Side-chain chemistry of an antibody Fv against a gammaproteobacterial PNPLA domain-containing protein

The site on this PNPLA domain-containing protein asks a binder to accommodate opposite charges, aromatic rings and exposed backbone on a surface made largely of loops. All structures and binding outcomes here are computed, and none comes from an experiment.

Target sequence: MESNILEGVVIGASGGSIAGITVYLIQYLHQKARDFLEMRRINEWLKENSTGGKWRSTRAIASWTNLPEDRVQYLCSKDKEIKLSTGENEGLWGHRESVYLTDC

Starting Fv: VH: QVQLVQSGAEVKKPGASVKVSCKASGYTFTEHPIHWVRQAPGQGLEWMGYIIPYYNRTKYAQNFQDRVTMTRDTSISTAYMELSRLRSDDTAVYYCARGPDDPHLPDYFAYWGQGTTVTVSS VL: DIVMSQSPSSLSASVGDRVTITCKSSQSLYNEEQDKNFLAWYQQKPGKSPKLLIYWASRRESGVPDRFSGSGSGTDFTLTISSLQPEDFATYYCQQSYDGITFGQGTKLEIK

The predicted pose of the binder on its target:
């Protein structure tokens, strides 16, 4: 009983640490995959929908991509191909190829 | 100051091709699209398409999709429009045009080339 | 494609007259996110390249005289010349940039 319990504790502790690391890695990769897919979805939509000087609001992007506005704001700010307008269109987003900005 | 200087007048026969050049100066050529607009004698303006020099990305009006090719040479700040299989109704003045200085503004044409007359006749 | 229709096709007026040219689009040019109408007006004199007058339906380009004004929203737009001058003899075009680019057929203004 005691030796089996001790072996169980050692095996369980080792298995728990491996399982915890495994769960963390799966969650991390899932989060990174989700960020990538959502960012790509926003990027592709903006590329087609911000042409001709039509800058798009966070709300419009969120509506068409089915994402929360805070999520859209965050992802747009991280994508080097997505630009935040200043001046007349302050606070709106455009895809650099569609709004003709070349600087990153 | 922004200038768009186009190549000289051309006379062509039906079935030939014409290539019009548009040399840009006074700004960074790659930062702005070049549009092409034509005008037949006594007629209105007809948009043909654009090229974005930095991305080498083009978009053509549906009426010209099969016959027009827009290119550029960034080393000499020059855009080109080539129209193939010419017909007599392609006789027109061909303009290159550029949008506003502020790229955040819509596609309206603040700067125009002087125009290139292309005459297609037998 | 968005079709742009101008009226009248031509008109004659005297120096000092108020002139109104209309432009109608086959669909709305209003972008509510920017609160702007994607409509521009051009002047073209014989043998010359077009000259931009008005953008965003109502905003005058730099160097354009105050007598030129634009108005309208959605599908109906108007260019007004409040007191016609001899140098205003020209053809006027509207242009949409909401989806692609199309021009109206033009309005020829002749001065009596």
């Amino acid at each position: 009983m005691e030796s089996n319990i001790l072996e169980g504790v050692v095996i369980g502790a080792s298995g728990g640490s491996i399982a915890g690391i495994t769960v963390y890695l799966i969650q991390y990769l899932h989060q990174k995959a989700r960020d990538f897919l959502e960012m790509r979805r926003i990027n592709e939509w903006l590329k087609e929908n911000s042409t001709g000087g039509k800058w798009r609001s966070t709300r419009a992007i969120a509506s068409w991509t089915n994402l929360p506005e805070d999520r859209v704001q965050y992802l747009c700010s991280k994508d080097k191909e997505i630009k935040l307008s200043t001046g007349e269109n302050e606070g709106l987003w455009g895809h650099r190829e569609s709004v003709y900005l070349t600087d990153c | 100051q922004v200038q768009l200087v186009q190549s000289g007048a051309e006379v062509k026969k039906p079935g030939a091709s014409v290539k019009v050049s548009c040399k840009a100066s006074g700004y960074t050529f790659t930062e702005h699209p070049i549009h092409w607009v034509r005008q037949a004698p006594g007629q209105g303006l007809e948009w043909m398409g654009y090229i974005i020099p930095y991305y080498n990305r083009t978009k053509y009006a549906q009426n010209f999709q099969d016959r027009v090719t827009m290119t550029r040479d960034t080393s000499i700040s020059t855009a080109y429009m080539e129209l193939s299989r010419l017909r007599s109704d392609d006789t027109a003045v061909y303009y290159c045009a550029r949008g506003p200085d502020d790229p955040h503004l819509p596609d309206y044409f603040a700067y125009w080339g002087q125009g290139t007359t292309v005459t297609v006749s037998s | 494609d968005i079709v742009m229709s101008q009226s009248p096709s031509s008109l004659s007026a005297s120096v000092g007259d108020r002139v109104t040219i209309t432009c109608k689009s086959s669909q709305s040019l209003y972008n509510e996110e920017q609160d702007k109408n994607f409509l521009a007006w051009y002047q073209q004199k014989p043998g010359k390249s077009p000259k931009l007058l008005i953008y965003w339906a109502s905003r005058r380009e730099s160097g354009v005289p105050d007598r030129f004004s634009g108005s309208g929203s959605g599908t109906d737009f108007t260019l007004t010349i409040s007191s016609l001058q001899p140098e205003d003899f020209a053809t006027y075009y509207c242009q949409q940039s909401y989806d692609g680019i199309t021009f109206g057929q033009g309005t020829k203004l002749e001065i009596k």

Binder residues carry H: or L: for the heavy or light chain, and target residues have no prefix. Numbering runs sequentially along each chain. Each variant is compared with the parent sequence, the best design at that point.

Initially, the heavy chain meets the stretch from Arg96 to Thr102, with CDR-H3 also reaching Trp55. CDR-L1 lies along Gly53 to Ser57, and CDR-L2 faces Glu88.

1. H:I52L, H:Y54S and L:E33F are together predicted to be strongly deleterious. In the parent sequence, H:Ile52 rests against Tyr100 and H:Tyr54 against Thr102, while L:Glu33 pairs with Arg56 and hydrogen-bonds to Ser57. Phenylalanine can supply neither polar interaction, a plausible cost, although the variant cannot be placed reliably.

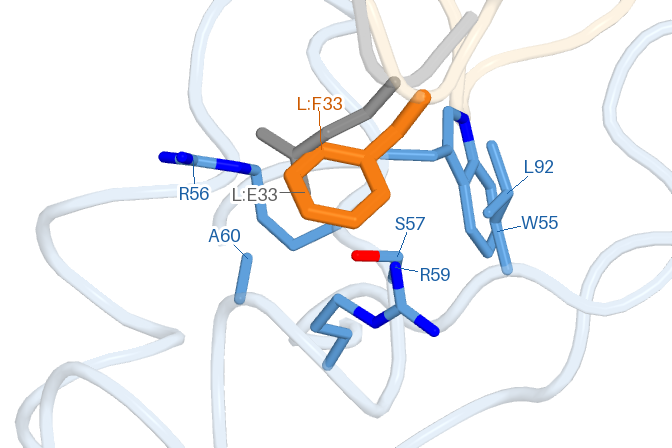
L:E33F overlaid on the earlier pose near Arg56 and Ser57, with the old side chain gray, the new one orange and target residues blue. Only one of the repeated predictions is pictured each time, with dashes for its possible hydrogen bonds; the text follows the consensus of the predictions, so the two can differ.

2. The variant with H:Y54M, H:H104T and L:Q34R is expected to be a much weaker binder. Its pose is uncertain. H:His104 originally contacts Trp55 and Ser85, and L:Gln34 hydrogen-bonds to Asn89 and the backbone of Gly53 and Trp55. Arginine may fit that niche poorly, particularly beside the positive Lys54.

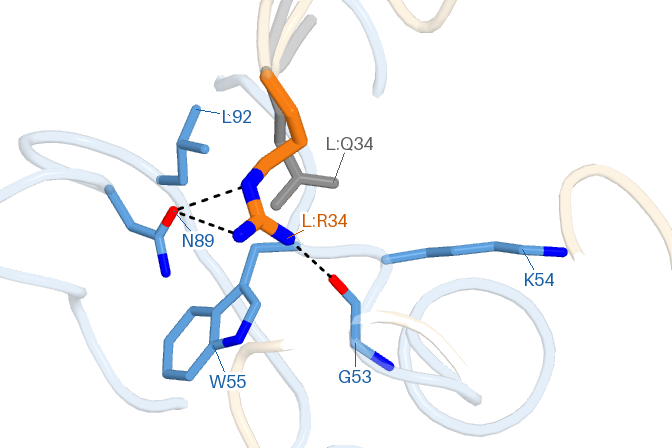
L:Q34R among Gly53, Lys54, Trp55, Asn89 and Leu92.

3. Combining H:R57W, L:F38H and L:Y98H is predicted to destabilize the complex. Tryptophan cannot reproduce the salt bridge from H:Arg57 to Glu97, and the histidines replace larger rings that lie against Lys54. Without a dependable pose, either explanation remains tentative.

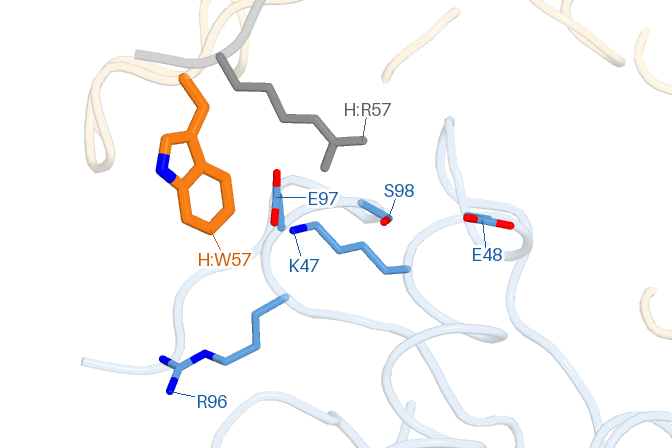
H:R57W near Lys47, Arg96 and Glu97.

4. L:N31Y, L:E33R and L:F38D are predicted to be highly deleterious. No clear binding geometry emerges. Reversing the charge at L:33 probably sets it against Arg56, and aspartate lacks the ring with which L:Phe38 covers Gly53 and Lys54. The original L:Asn31 only grazes the target.

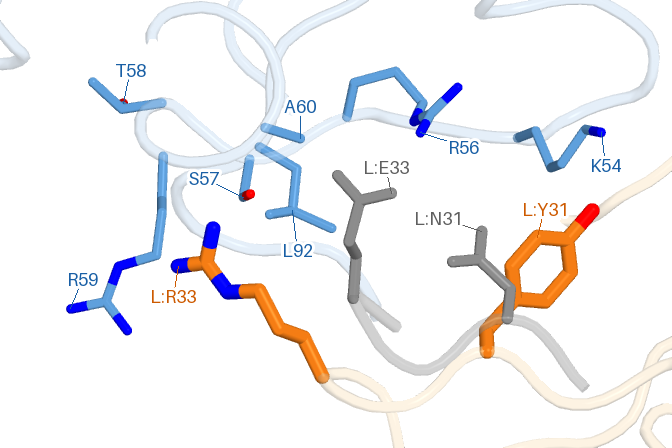
L:E33R and L:N31Y superimposed on the earlier pose, beside Lys54, Arg56 and Ser57.

5. With H:Y55D, L:Q34L and L:W56R, a far weaker binder is expected. The pose is unresolved, but the mutations put an acid where H:Tyr55 meets Arg96 and Glu97, remove the hydrogen-bonding amide of L:Gln34, and replace the ring lying against Glu88. Any of these could contribute.

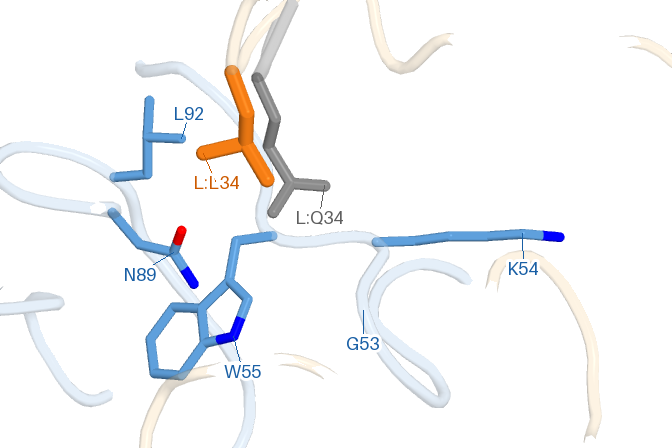
L:Q34L with Gly53, Trp55 and Asn89.

6. H:Y54K and L:Q34Y are predicted to destabilize the complex severely. They replace the ring next to Thr102 and the amide bonded to Gly53, Trp55 and Asn89. The variant has no trustworthy pose, and the effects of the two mutations cannot be separated.

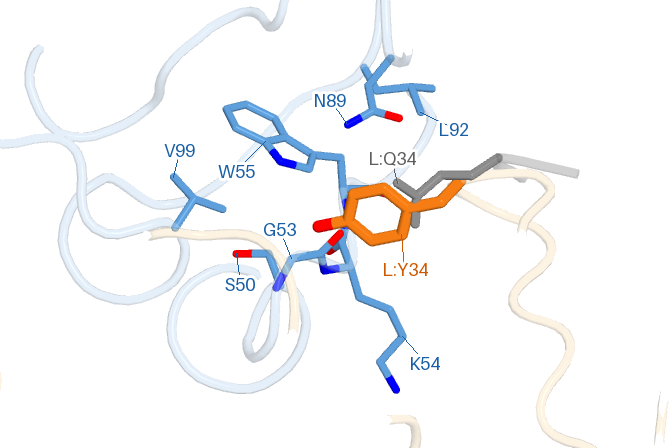
L:Q34Y overlaid on the earlier pose near Trp55, Asn89 and Leu92.

7. H:H32S, L:N31D and L:E33D are predicted to be strongly beneficial, and this variant becomes the parent sequence. L:Asp31 settles against Lys54 and takes over the salt bridge to Arg56, while L:Asp33 keeps the hydrogen bonds to Ser57. Additional negative charge plausibly suits this basic loop, though no mutation is tested alone. H:32 makes no lasting contact before or after. Elsewhere, H:Pro103 gains a backbone hydrogen bond to Trp55, and H:Arg57 exchanges its Glu97 pairing for a bond to Ser98.

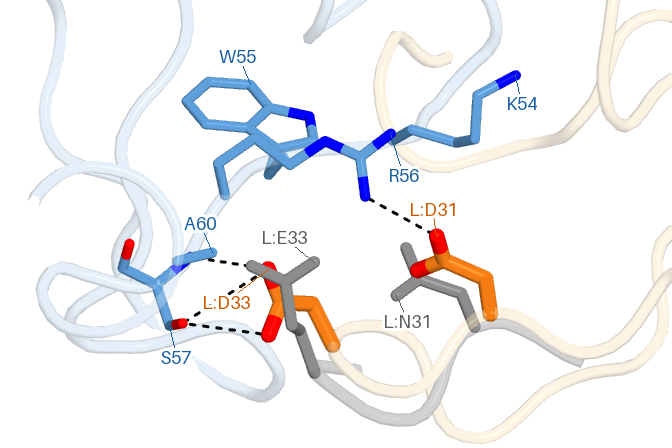
L:E33D and L:N31D beside Lys54, Arg56 and Ser57.

8. H:E31R, L:D31S and L:S97R are expected to give a weaker binder. L:Ser31 loses hold of Lys54 and Arg56, consistent with a useful role for the acid. L:Arg97 reaches Gly52 and hydrogen-bonds to Tyr100, but that position's backbone bond to Lys54 disappears. H:31 remains at the margin of Tyr100.

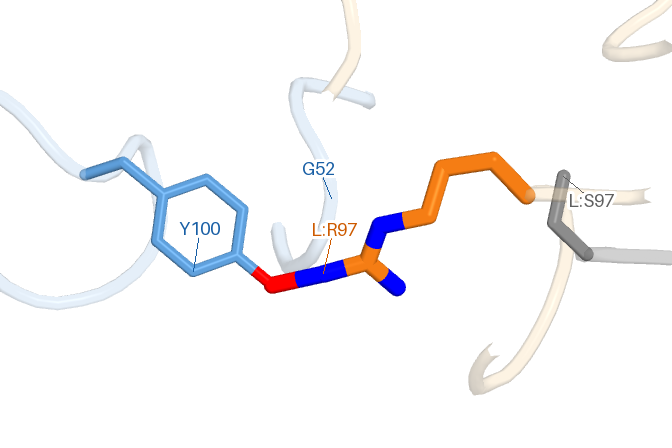
L:S97R with Gly52 and Tyr100.

9. The CDR-H3 pair H:L105I and H:P106S is predicted to be markedly deleterious. H:Ser106 gains hydrogen bonds to the Gly52 and Gly53 backbone and leans on Tyr100, whereas H:Ile105 loses an already faint contact. H:Pro103, however, disengages from Trp55. The proline at H:106 may maintain a loop shape worth more than the added bonds.

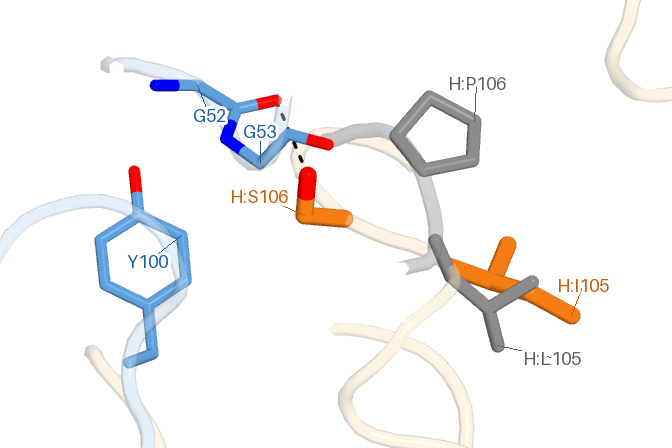
H:P106S and H:L105I near Gly52, Gly53 and Tyr100, with the old binder laid onto the new pose.

10. H:F29S, H:D107N and L:Q34Y are predicted to stabilize the complex, and all are carried forward. L:Tyr34 trades a hydrogen bond to the Trp55 backbone for packing against Trp55, Asn89 and Leu92. H:Ser29 has no steady contact, and H:Asn107 only brushes the target. The pose shifts: H:Glu31 pairs with Arg96 and H:Tyr50 meets Leu101 and Thr102, while H:Tyr54 and H:Tyr55 give up contacts. Since L:Q34Y also appears in variant 6, the accompanying residues evidently matter.

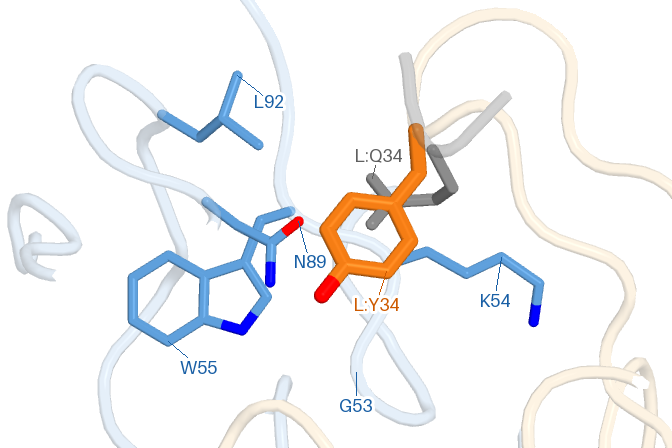
L:Q34Y among Lys54, Trp55, Asn89 and Leu92.

11. Introducing H:S32Y, H:N107S and L:Y34Q is expected to yield a weaker binder. Glutamine recovers its bond to the Trp55 backbone but no longer covers Leu92. H:Tyr32 loses the Tyr100 contact that serine makes in the shifted pose, perhaps because it is too bulky, and H:Ser107 only skims Gly52. The salt bridge from H:Lys59 to Asp103 also breaks.

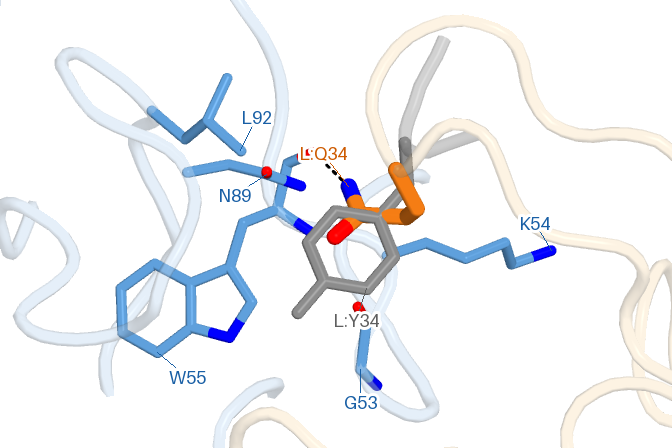
L:Y34Q beside Lys54, Trp55, Asn89 and Leu92.

12. H:P103D with L:D33E is predicted to destabilize the complex greatly. The contacts do not readily explain this: L:Glu33 preserves the interactions with Arg56 and Ser57, and H:Asp103 retains Trp55 while adding a salt bridge to Lys83 and a hydrogen bond to Tyr100. Proline's packing against Val99 and Tyr100 is lost, however, and burying a carboxylate or loosening the loop may be costly.

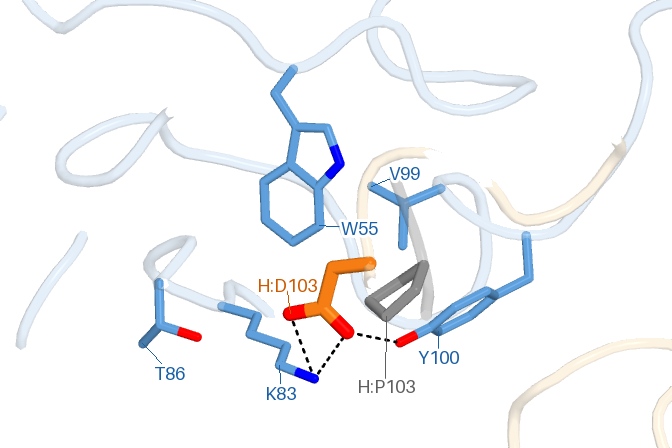
H:P103D with Trp55, Lys83, Val99 and Tyr100.

13. For H:I52W, H:Y55H and H:N107V, the predicted effect is strongly deleterious. The binding mode is left undefined. Tryptophan may crowd Tyr100 and Leu101, histidine may not reach Arg96 as H:Tyr55 does, and valine removes a polar group at the edge of contact.

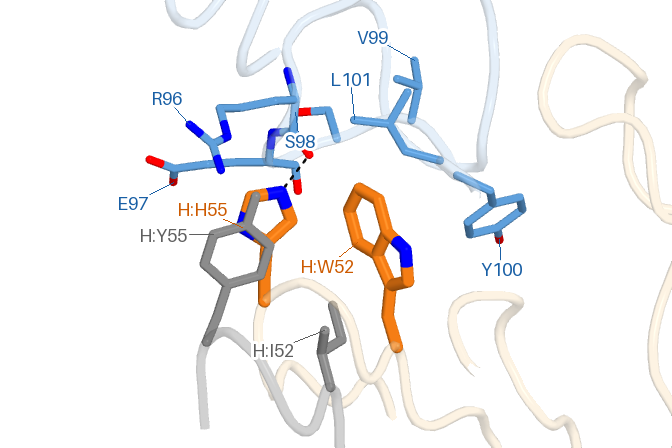
H:I52W and H:Y55H near Arg96, Glu97, Tyr100 and Leu101.

14. The variant carrying H:R57I, H:P103M and L:D33T is expected to be a much weaker binder. It cannot be positioned with confidence. It lacks the charges that pair with Glu97 and Arg56, as well as the proline ring that fits against Trp55, Val99 and Tyr100.

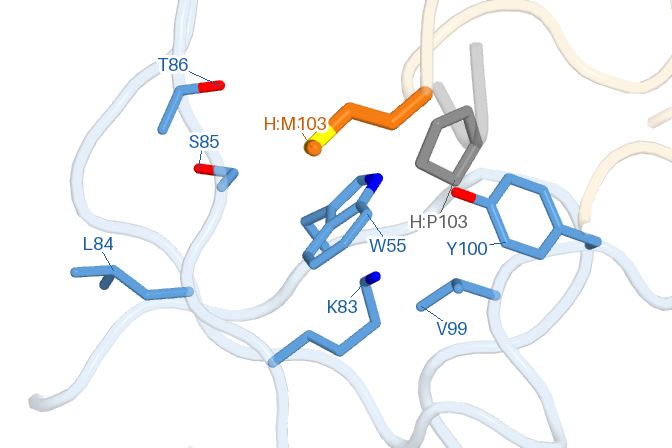
H:P103M among Trp55, Val99 and Tyr100.

15. H:P106A and L:Y34Q are predicted to be severely deleterious. Alanine keeps Tyr100 but releases Gly52 and Gly53, and glutamine exchanges packing against Asn89 and Leu92 for hydrogen bonds to the target backbone. As in variant 9, H:Pro103 loses its backbone bond to Trp55, again suggesting that H:Pro106 organizes the loop. A new salt bridge from L:Lys36 to Glu88 does not compensate.

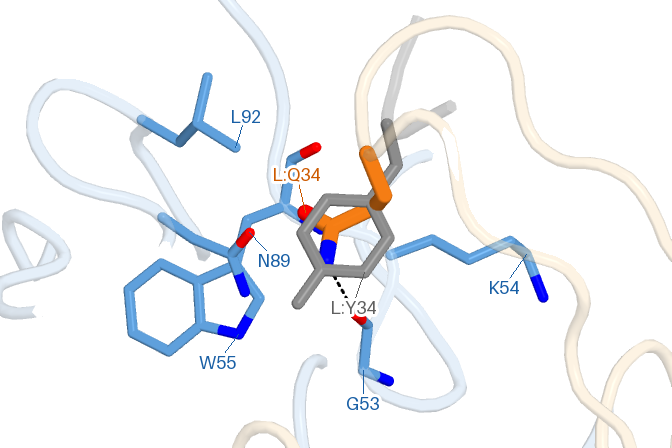
L:Y34Q with Gly53, Trp55, Asn89 and Leu92.

16. H:T30D and H:P100I are predicted to be beneficial, and both are retained. Neither position contacts the target steadily before or after, so the effect is presumably indirect. Elsewhere, H:Arg57 settles against Glu97 and H:Asn107 gains a hydrogen bond to the Leu101 backbone, possibly through adjustment of the loops.

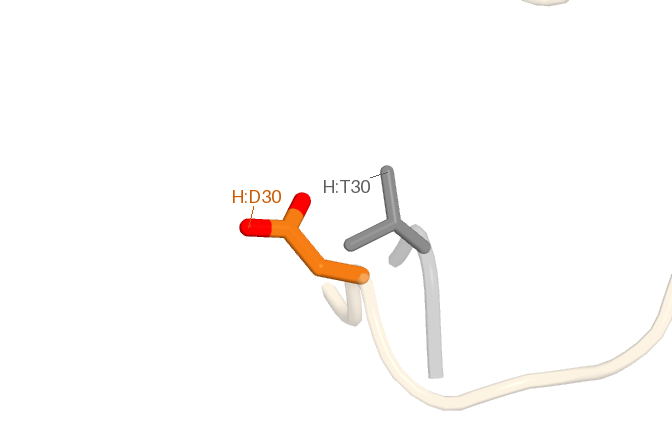
H:T30D, with no target residue close enough to be drawn.

Variant 16 is the best design overall and is expected to be a much stronger binder than the starting Fv, with a confidently modelled interface. It carries H:F29S, H:T30D, H:H32S, H:P100I, H:D107N, L:N31D, L:E33D and L:Q34Y.

Final Fv: VH: QVQLVQSGAEVKKPGASVKVSCKASGYTSDESPIHWVRQAPGQGLEWMGYIIPYYNRTKYAQNFQDRVTMTRDTSISTAYMELSRLRSDDTAVYYCARGIDDPHLPNYFAYWGQGTTVTVSS VL: DIVMSQSPSSLSASVGDRVTITCKSSQSLYDEDYDKNFLAWYQQKPGKSPKLLIYWASRRESGVPDRFSGSGSGTDFTLTISSLQPEDFATYYCQQSYDGITFGQGTKLEIK

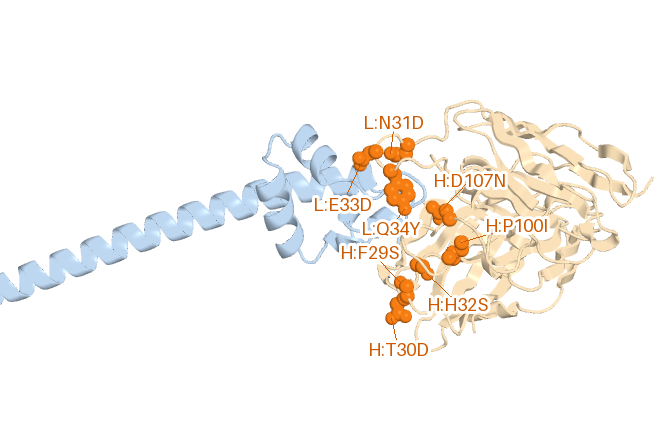
The final complex, with the target pale blue, the binder pale orange and side chains that differ from the start as orange spheres.

The predictions favor short acidic side chains at L:31 and L:33, facing Lys54, Arg56 and Ser57. They also favor aromatic rings nearby: L:Phe38 and L:Tyr98 against Lys54 and, in the final background, L:Tyr34 against Trp55, Asn89 and Leu92. In CDR-H3, prolines at H:103 and H:106 fit the surface formed by Gly53, Trp55 and Tyr100, with H:His104 beside Trp55 and H:Asn107 bonded to the Leu101 backbone. Small residues at H:29, H:32 and H:33 surround Tyr100. Complementary charges complete the interface, pairing H:Glu31 with Arg96, H:Arg57 with Glu97, H:Lys59 with Asp103 and L:Arg59 with Glu88.

Because every variant combines mutations, these positional preferences are inferences. The predictions disfavor removing the acids at L:31 and L:33, replacing either contacting CDR-H3 proline, and all the tested combinations that alter CDR-H2. At this site, they favor preserving close packing and loop shape over adding polar bonds at their expense.